An arginine, with its long, positively charged side chain, stands out among the mostly small, aliphatic and acidic residues of a β-strand surface on a molybdopterin oxidoreductase from the Terrabacteria group. This surface is the target site for a nanobody (VHH). All structures and effects on binding described here come from computation rather than experiment.

Target sequence: MGEGTPVLLQTIVEFEGKGFFNPQMLDLRYVVPANRTTGMLYFRAGSTISSLVNVSILRNGQVLRYFPVAADSAIHVSLAIVEEHPAGTVLDVCVAGEGSGLLILDLGYLEV

Starting nanobody sequence: EVQLVESGGGLVQAGGSLRLSCVASGIDIEDEVMAWYRQPPGNERDWVATIVDDKTFYADSVKGRFTVSRDNAKNTLYLQMNSLEPEDTATYYCWDIFDDIWGQGTLVTVSS

Predicted structure:
């Protein structure tokens, strides 16, 4: 097996929350390319929002992982590749919360 | 050791201007996501401005009056504050979002 190819997705969101139970889809869709498998390398987020937000990773429309971010805080999560996603898998990002502000997201994937 | 040190605060008349500085050591601010916050006396800390690469973002209460910038050669983040109002009275902090490092603050007092 050769080394994988990193895929880095970054965005800055001026987020307006509609409530903790009303998640909003971000324009960060990643689809695992044909003849590849993909794992998540890391997730990090910074938030200027004055209340908790929950960032969710969706796999084919189903919640895979939650990454809650406290008010005025940042998180860094280094991930081992614990699950490989086969070709055609759709990975999406949602955010839910009450407050509004700036959310900075930085996600790393590894395609093999 | 990573440190952020704010300076430039003081007493100023309403309508006046001040420039705050935040000098960084132990990191290069060129690649960092940096923010300014303020804490009015007896109140919560409020977001003021954020700089990400060459993009700047501002709280509604300061848009058009405040400008965030940085000088990479001096490793310094700036906040230019114009048309100051008594409501701008606060301790101002700089924050390196993803390193989660705050400065000690510099007090700005705007008299009427």
């Amino acid at each position: 097996m050769g080394e994988g190819t990193p895929v880095l997705l970054q965005t800055i969101v001026e987020f307006e929350g509609k409530g903790f139970f009303n998640p909003q889809m971000l324009d960060l869709r990643y689809v695992v390319p044909a003849n590849r498998t993909t794992g998540m390398l890391y997730f990090r987020a910074g938030s200027t929002i004055s209340s908790l937000v929950n960032v969710s990773i969706l796999r084919n429309g189903q919640v895979l992982r939650y990454f809650p971010v406290a008010a005025d805080s940042a998180i860094h999560v280094s991930l081992a590749i614990v699950e490989e996603h086969p070709a055609g898998t759709v990975l999406d990002v949602c955010v839910a919360g009450e407050g509004s502000g700036l959310l900075i997201l930085d996600l790393g994937y590894l395609e093999v | 050791e990573v440190q952020l040190v704010e300076s430039g605060g003081g007493l100023v008349q309403a309508g006046g201007s001040l420039r705050l500085s935040c000098v960084a050591s132990g990191i290069d601010i060129e690649d960092e996501v940096m923010a300014w916050y303020r804490q009015p006396p007896g109140n919560e800390r409020d977001w003021v401005a954020t700089i990400v690469d060459d993009k700047t973002f501002y709280a509604d209460s300061v848009k058009g009056r405040f400008t965030v910038s940085r000088d990479n050669a001096k490793n310094t983040l700036y906040l230019q504050m114009n048309s100051l109002e008594p409501e701008d009275t606060a301790t101002y902090y700089c924050w390196d979002i993803f390193d989660d490092i705050w400065g000690q603050g510099t007090l700005v007092t705007v008299s009427s």

Residues are numbered sequentially along each chain, not by an antibody scheme. In the starting model, the nanobody's CDR2 residues Thr50, Val52 and Phe57 cover a patch formed by target Ile12, Glu14 and Leu102. In CDR3, Trp95 meets target Asp72 and Ser73, Ile97 meets target Gly46, and Phe98 lies across target Arg44, Ala45, Gly46, Ala74 and Ile104. From the framework, Tyr37 hydrogen-bonds to target Asp72, and Trp47 rests against target Thr48.

Each variant is made from, and compared with, the parent sequence, meaning the best design up to that point. All mutations are in the nanobody.

## Variant 1: position 50

Mutating Thr50 to Val in CDR2 is predicted to stabilize the complex. Both side chains rest against target Leu102 and have nearly the same shape, but valine has a methyl group where threonine has a hydroxyl. A nonpolar group probably suits the neighboring leucine better. Val50 is carried forward.

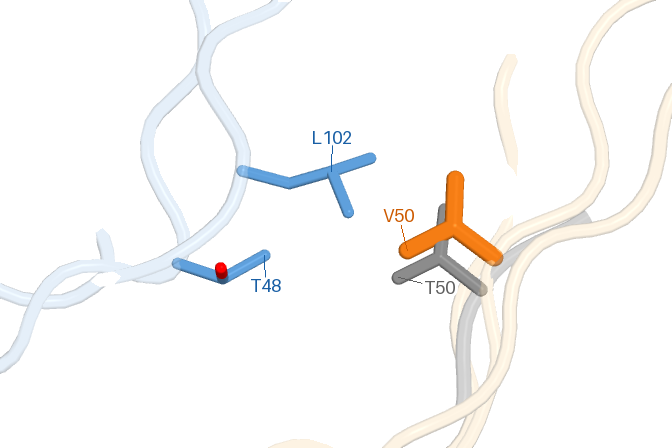
Thr50 to Val beside target Thr48 and Leu102, with the old side chain gray, the new one orange and target residues blue. Dashes in these pictures mark polar contacts in a single prediction; the text goes by what most predictions agree on, which may be fewer bonds.

## Variant 2: positions 28, 50, 53 and 57

With Asp28 to Thr in CDR1, and Val50 to Thr, Asp53 to Asn and Phe57 to Tyr in CDR2, predicted binding is much weaker. Positions 28 and 53 have no consistent target contact before or after. Tyr57 keeps the ring's contacts with target Ile12 and Leu102 and adds Glu14. Returning a hydroxyl to position 50 undoes the previous gain and probably explains part of the loss. The parent sequence stays.

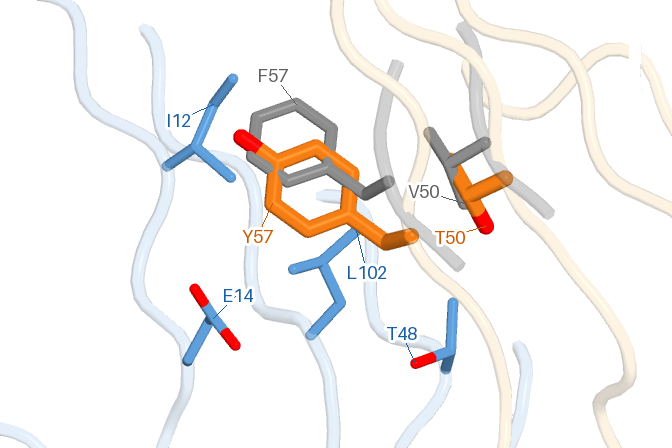
Phe57 to Tyr and Val50 to Thr, with target Ile12, Glu14, Thr48 and Leu102.

## Variant 3: positions 52 and 98

Val52 to Ile in CDR2 and Phe98 to Leu in CDR3 leave the modelled interaction essentially unchanged. Where Val52 sits against target Ile12, Ile52 only grazes it and Gln10. Leu98 retains target Arg44, Ala45 and Ile104 but gives up Gly46 and Ala74. Meanwhile, nanobody Ile97 settles onto target Gly46 and Ile104, and nanobody Phe57 reaches target Glu14, which may compensate. Neither mutation is kept.

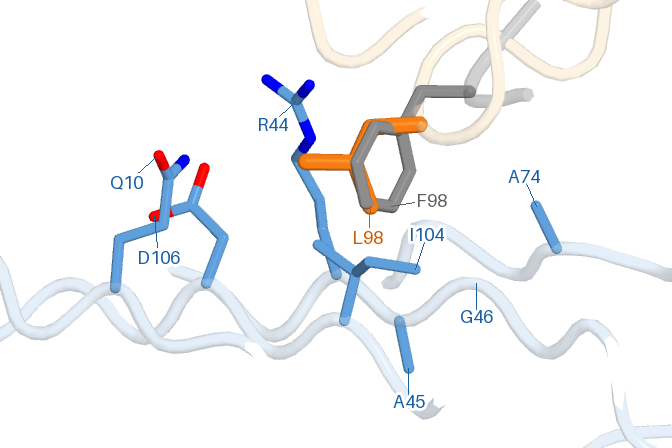
Phe98 to Leu among target residues including Arg44, Ala45, Gly46, Ala74 and Ile104.

## Variant 4: positions 50, 52, 57 and 98

The combination of Val50 to Ser, Val52 to Thr, Phe57 to Gln and Phe98 to Tyr is predicted to destabilize the complex severely. The nanobody cannot be placed reliably, so its new contacts are unknown. Every mutation adds a polar group where the parent sequence meets target Ile12, Leu102 or Ile104, and burying such groups against hydrocarbon is plausibly costly. The variant is discarded.

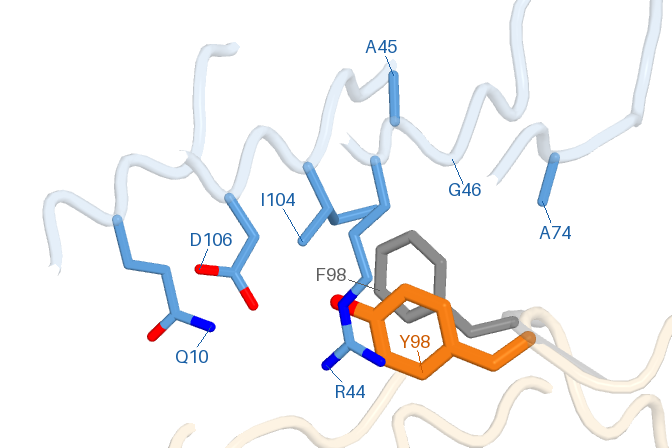
Phe98 to Tyr, with the variant laid onto the earlier design's pose, near target Arg44, Ala45 and Ile104.

## Variant 5: positions 50, 53, 57 and 98

When Val50 to Gly, Asp53 to Ala, Phe57 to Leu and Phe98 to Tyr are made together, the modelled interaction gets far weaker. No dependable binding geometry emerges. Smaller residues at 50 and 57 could leave target Leu102 poorly covered, and the hydroxyl of Tyr98 may lack a partner, but these possibilities cannot be separated. The parent sequence is retained.

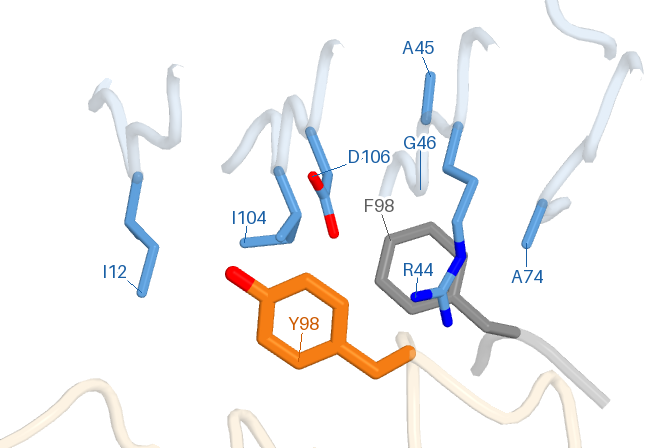
Phe98 to Tyr, shown with target Arg44, Ala45, Gly46, Ala74 and Ile104.

## Variant 6: positions 31, 32, 52 and 53

Asp31 to Gly and Glu32 to Asp in CDR1, joined by Val52 to Ile and Asp53 to Gly in CDR2, make predicted binding weaker. Ile52 contacts target Ile12 just as valine does, and the other mutated positions have no persistent target contact in either model. The contacts do not explain the loss, although the new glycines might loosen the loops. The mutations are dropped.

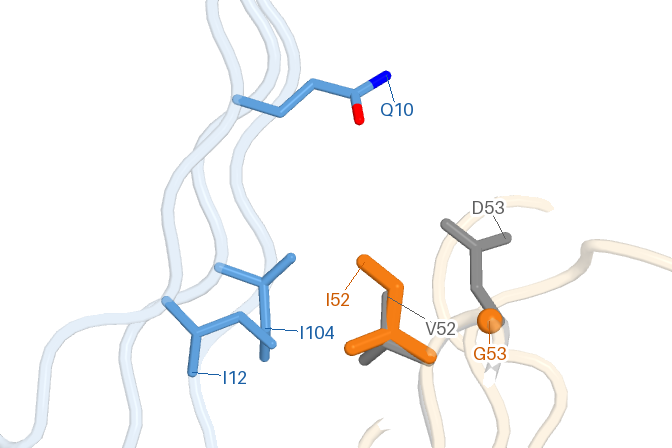
Val52 to Ile and Asp53 to Gly, with target Gln10, Ile12 and Ile104.

## Variant 7: positions 52, 53, 57 and 97

This variant carries Val52 to Leu, Asp53 to Pro and Phe57 to Trp in CDR2, plus Ile97 to Leu in CDR3, and its predicted binding is far weaker. Its position on the target is too uncertain to assign contacts. The residues that face target Ile12 and Leu102 in the parent sequence stay hydrophobic but grow, so altered shape, or proline's restriction of the backbone, may be responsible. Nothing is carried forward.

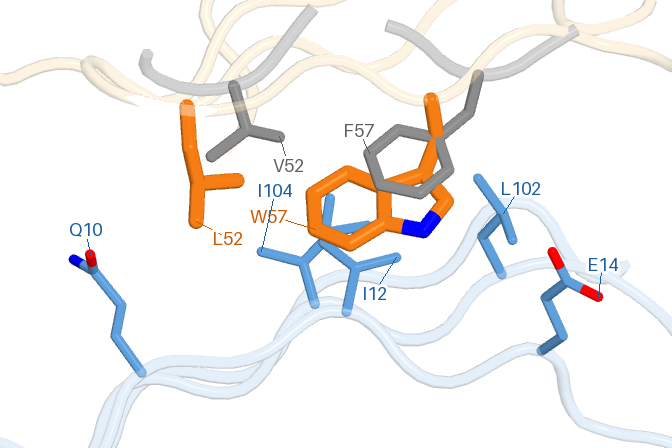
Phe57 to Trp and Val52 to Leu near target Ile12, Glu14, Leu102 and Ile104.

## Variant 8: positions 50, 52, 53 and 97

Together, Val50 to Thr, Val52 to Ile, Asp53 to Gly and Ile97 to Leu are predicted to destabilize the complex greatly. Yet Ile52 adds target Ile104 to its Ile12 contact, Leu97 sits more firmly on target Gly46, and nanobody Phe57 gains target Glu14. Added contacts evidently do not guarantee a gain. Threonine again faces target Leu102 and probably contributes to the loss. The parent sequence stands.

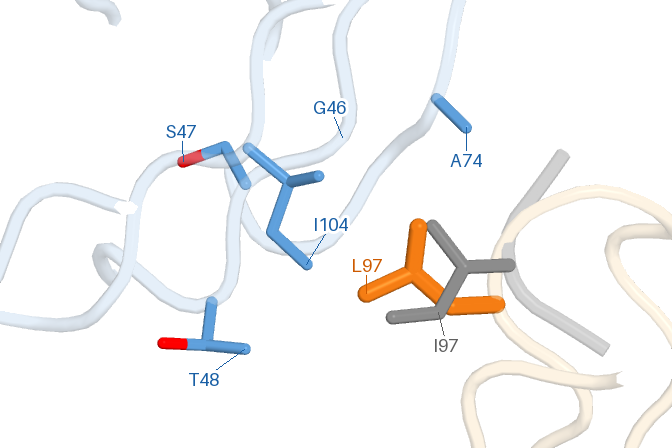
Ile97 to Leu, with target Gly46, Ser47, Thr48, Ala74 and Ile104.

## Variant 9: positions 33 and 50

With Val33 to Ala in CDR1 and Val50 to Ala in CDR2, the modelled interaction gets stronger. Position 33, previously without a regular contact, now brushes target Ile104. Ala50 only skims target Leu102, and framework Trp47 loses that residue, but nanobody Val52 gains target Ile104 and nanobody Phe57 gains target Glu14. The smaller side chains may let CDR2 settle differently on the strands, though neither mutation can be credited alone. Both enter the parent sequence.

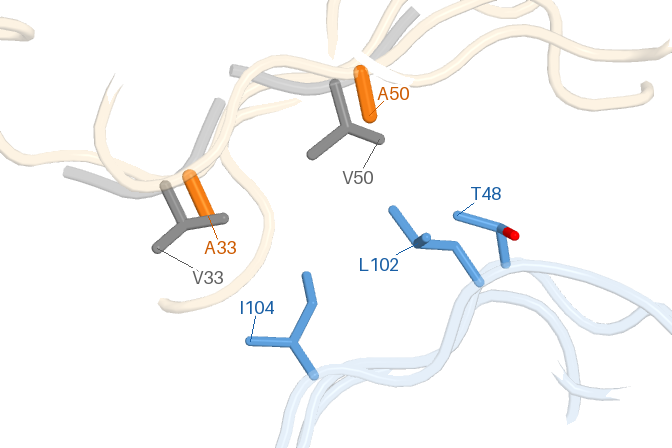
Val50 to Ala and Val33 to Ala beside target Thr48, Leu102 and Ile104.

## Variant 10: positions 28 and 55

After Asp28 to Thr in CDR1 and Lys55 to Leu in CDR2, predicted binding is weaker. Position 28 still has no lasting target contact, and leucine at 55, like lysine, makes only marginal contact with target Ile12. Each mutation removes a charge, but the contacts offer no explanation for the decline. Neither is adopted.

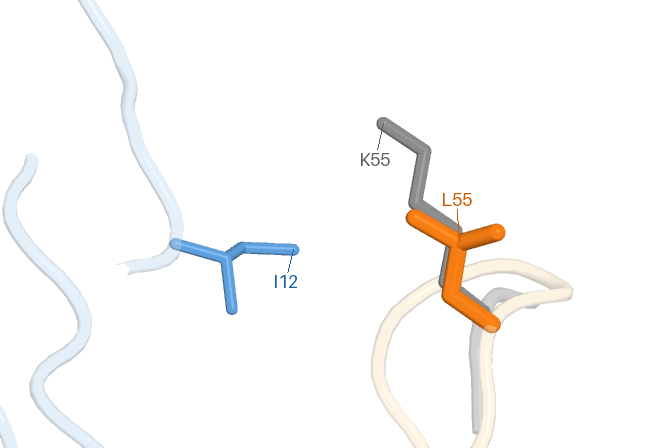
Lys55 to Leu next to target Ile12.

## Variant 11: position 57

The single mutation Phe57 to Ile is predicted to destabilize the complex substantially. Isoleucine reaches the same target residues as the ring: Ile12, Glu14 and Leu102. Elsewhere in the nanobody, Trp47 gains target Leu102, Ile97 gains target Ile104, and Phe98 exchanges target Gly46 for Asp106. These shifts do not clearly account for so large a loss, but a side chain that branches next to the backbone may fit awkwardly here. Phe57 stays.

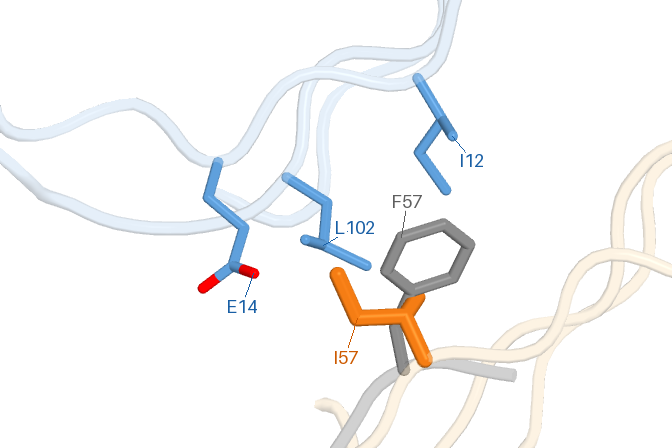
Phe57 to Ile against target Ile12, Glu14 and Leu102.

## Variant 12: positions 33, 52, 57 and 98

Ala33 to Tyr, Val52 to Phe, Phe57 to Val and Phe98 to Trp, spread over all three CDRs, make the modelled interaction much weaker. No trustworthy arrangement of the complex is obtained. Enlarging positions 33, 52 and 98, which all lie near target Ile104 in the parent sequence, may overcrowd that area, and Val57 shares the branching of Ile57. The variant is set aside.

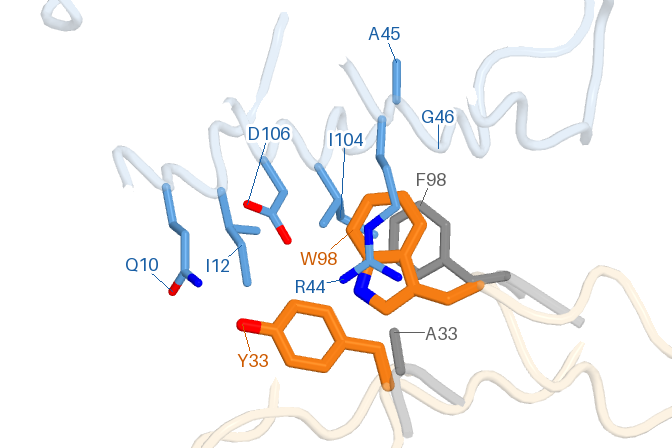
Phe98 to Trp and Ala33 to Tyr, with target Ile12, Arg44, Ile104 and Asp106.

## Variant 13: positions 50, 52, 53 and 55

Within CDR2, Ala50 to Val, Val52 to Phe, Asp53 to Gly and Lys55 to Leu are jointly predicted to stabilize the complex. Val50 turns a glancing contact with target Leu102 into packing against Ile12, Leu102 and Ile104. Phe52 keeps target Ile12 and Ile104 and extends to Gln10 and Asp106. Leu55 lies against target Thr11 and Ile12, while Gly53 gives up the aspartate's faint contacts with target Gln10 and Ile12.

Elsewhere in the nanobody, Glu32 forms a salt bridge with target Arg44, Trp47 gains target Leu102, Ile97 gains target Ile104, and Phe98 leaves target Gly46. Fuller burial of the aliphatic patch is a likely reason for the gain. Phe52, Gly53 and Leu55 each appear in earlier, unfavorable variants, so the accompanying residues seem to matter. All four mutations are carried forward.

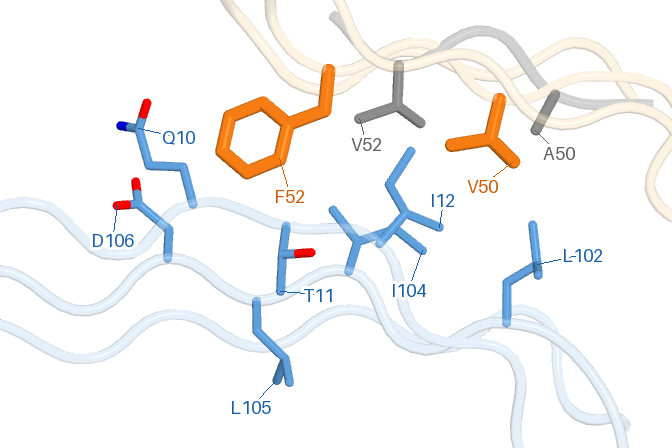
Val52 to Phe and Ala50 to Val, with target Gln10, Ile12, Leu102, Ile104 and Asp106.

## Variant 14: positions 33, 55, 57 and 98

For Ala33 to Gly, Leu55 to Phe, Phe57 to Trp and Phe98 to Met in combination, predicted binding is much weaker. Position 33 still grazes target Ile104, but Phe55 loses target Thr11 and Ile12, Met98 loses target Asp106, and nanobody Val50 and Phe52 both withdraw from target Ile104. New contacts include a hydrogen bond from Trp57 to target Glu14 and a salt bridge from nanobody Asp99 to target Arg44. These apparently cannot replace the lost packing, and the parent sequence is unchanged.

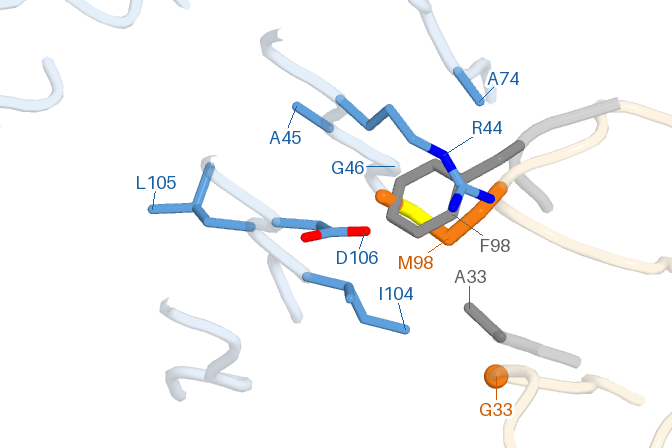
Phe98 to Met and Ala33 to Gly near target Arg44, Ala45, Ile104 and Asp106.

## Variant 15: position 57

Mutating Phe57 to Gly leaves predicted binding about the same. The ring's packing against target Ile12, Glu14 and Leu102 dwindles to slight contact with Ile12 and Leu102. Nanobody Phe98 gains target Ala74, and nanobody Asp100 loses a hydrogen bond to target Ser73. The ring seems dispensable here, perhaps because Val50, Phe52 and Leu55 now cover the patch. The contrast with Ile57 may reflect either shape or the different parent sequence. Phe57 is retained.

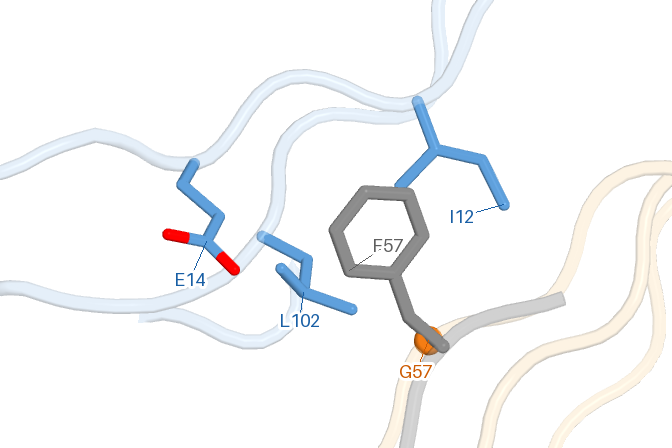
Phe57 to Gly, with target Ile12, Glu14 and Leu102.

## Variant 16: position 52

On mutation of Phe52 to Thr, the modelled interaction gets far weaker. Threonine holds only target Ile12, losing Gln10, Ile104 and Asp106. Nanobody Leu55 also separates from target Thr11 and Ile12, and the hydrogen bond from nanobody Asp100 to target Ser73 disappears. This isolated change suggests that the large nonpolar ring both spans neighboring target strands and supports the rest of CDR2. The parent sequence keeps Phe52.

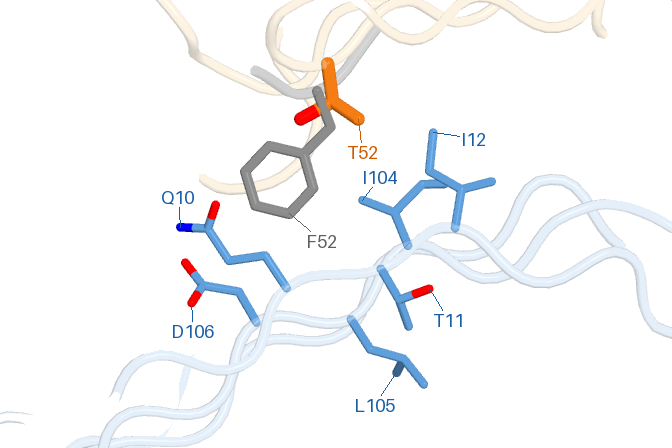
Phe52 to Thr beside target Gln10, Thr11, Ile12, Ile104 and Asp106.

## Variant 17: positions 50, 52, 55 and 57

Val50 to Phe, Phe52 to Ala, Leu55 to Phe and Phe57 to Leu are predicted to destabilize the complex severely. The model yields no reliable placement, even though every new residue is nonpolar. Alanine is presumably too short to span target Gln10, Ile12, Ile104 and Asp106, while a ring at 50 may crowd target Leu102. None of the mutations is kept.

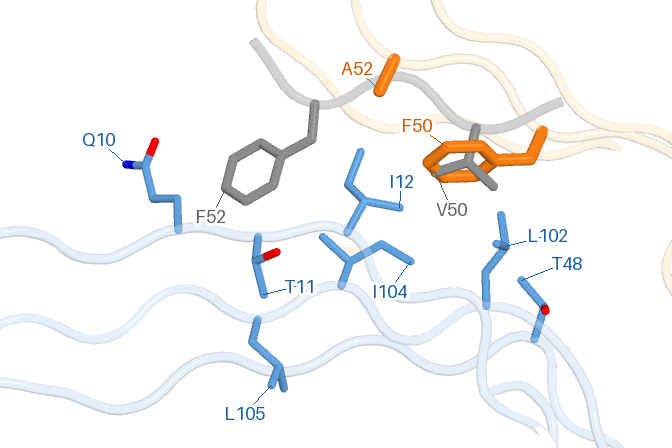
Val50 to Phe and Phe52 to Ala, with target Gln10, Ile12, Leu102 and Ile104.

## Variant 18: positions 50, 97, 98 and 100

Pairing Val50 to Thr with the CDR3 mutations Ile97 to Ala, Phe98 to Tyr and Asp100 to Ser makes predicted binding far weaker. The new contacts cannot be established with confidence. In the parent sequence, positions 50, 97 and 98 all meet target Ile104, and Asp100 hydrogen-bonds to target Ser73. Added hydroxyls and reduced bulk could disturb both areas. The variant is not adopted.

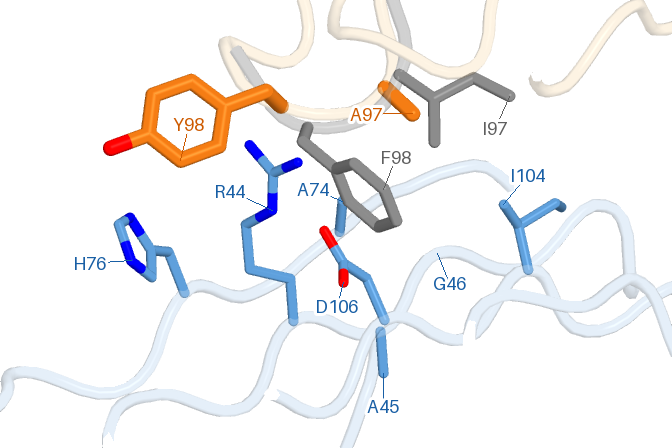
Phe98 to Tyr and Ile97 to Ala, with the variant laid onto the earlier design's pose, near target Arg44, Ala74, Ile104 and Asp106.

## The best design and what the target favors

Variant 13 is the best design overall, with a confidently modelled interface and much stronger predicted binding than the starting nanobody. Its net mutations are Val33 to Ala, Thr50 to Val, Val52 to Phe, Asp53 to Gly and Lys55 to Leu.

Final nanobody sequence: EVQLVESGGGLVQAGGSLRLSCVASGIDIEDEAMAWYRQPPGNERDWVAVIFGDLTFYADSVKGRFTVSRDNAKNTLYLQMNSLEPEDTATYYCWDIFDDIWGQGTLVTVSS

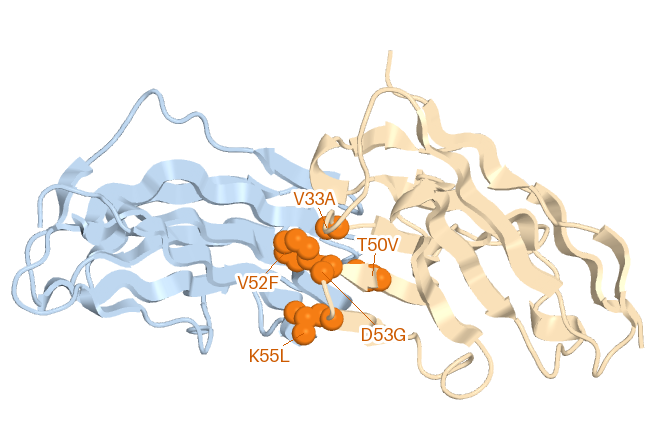
The whole final complex, with the target pale blue, the nanobody pale orange and side chains that differ from the start as orange spheres.

The predictions favor well-fitted nonpolar coverage of target Ile12, Leu102 and Ile104. The clearest evidence supports a small nonpolar residue at nanobody position 50 and phenylalanine at 52, since single mutations show valine and phenylalanine, respectively, outperforming threonine. Ala33, Gly53 and Leu55 suit this arrangement but are tested only in combinations. Position 57 accepts phenylalanine or, in the final background, glycine.

In CDR3, the favored design keeps Ile97 against target Ile104 and Phe98 across target Arg44, Ala45, Ile104 and Asp106, with leucine tolerated at 98 in one paired variant. Around this core, nanobody Glu32 pairs with target Arg44, and nanobody Tyr37 and Asp100 hydrogen-bond to target Asp72 and Ser73. The nanobody's Trp47 and Trp95 add packing, although none of these surrounding residues is tested alone.

The predictions argue against threonine at 50 or 52 and isoleucine at 57. Less directly, they disfavor tyrosine or tryptophan at 98, several simultaneous aromatic enlargements around target Ile104, and trading packing on the aliphatic patch for extra polar contacts.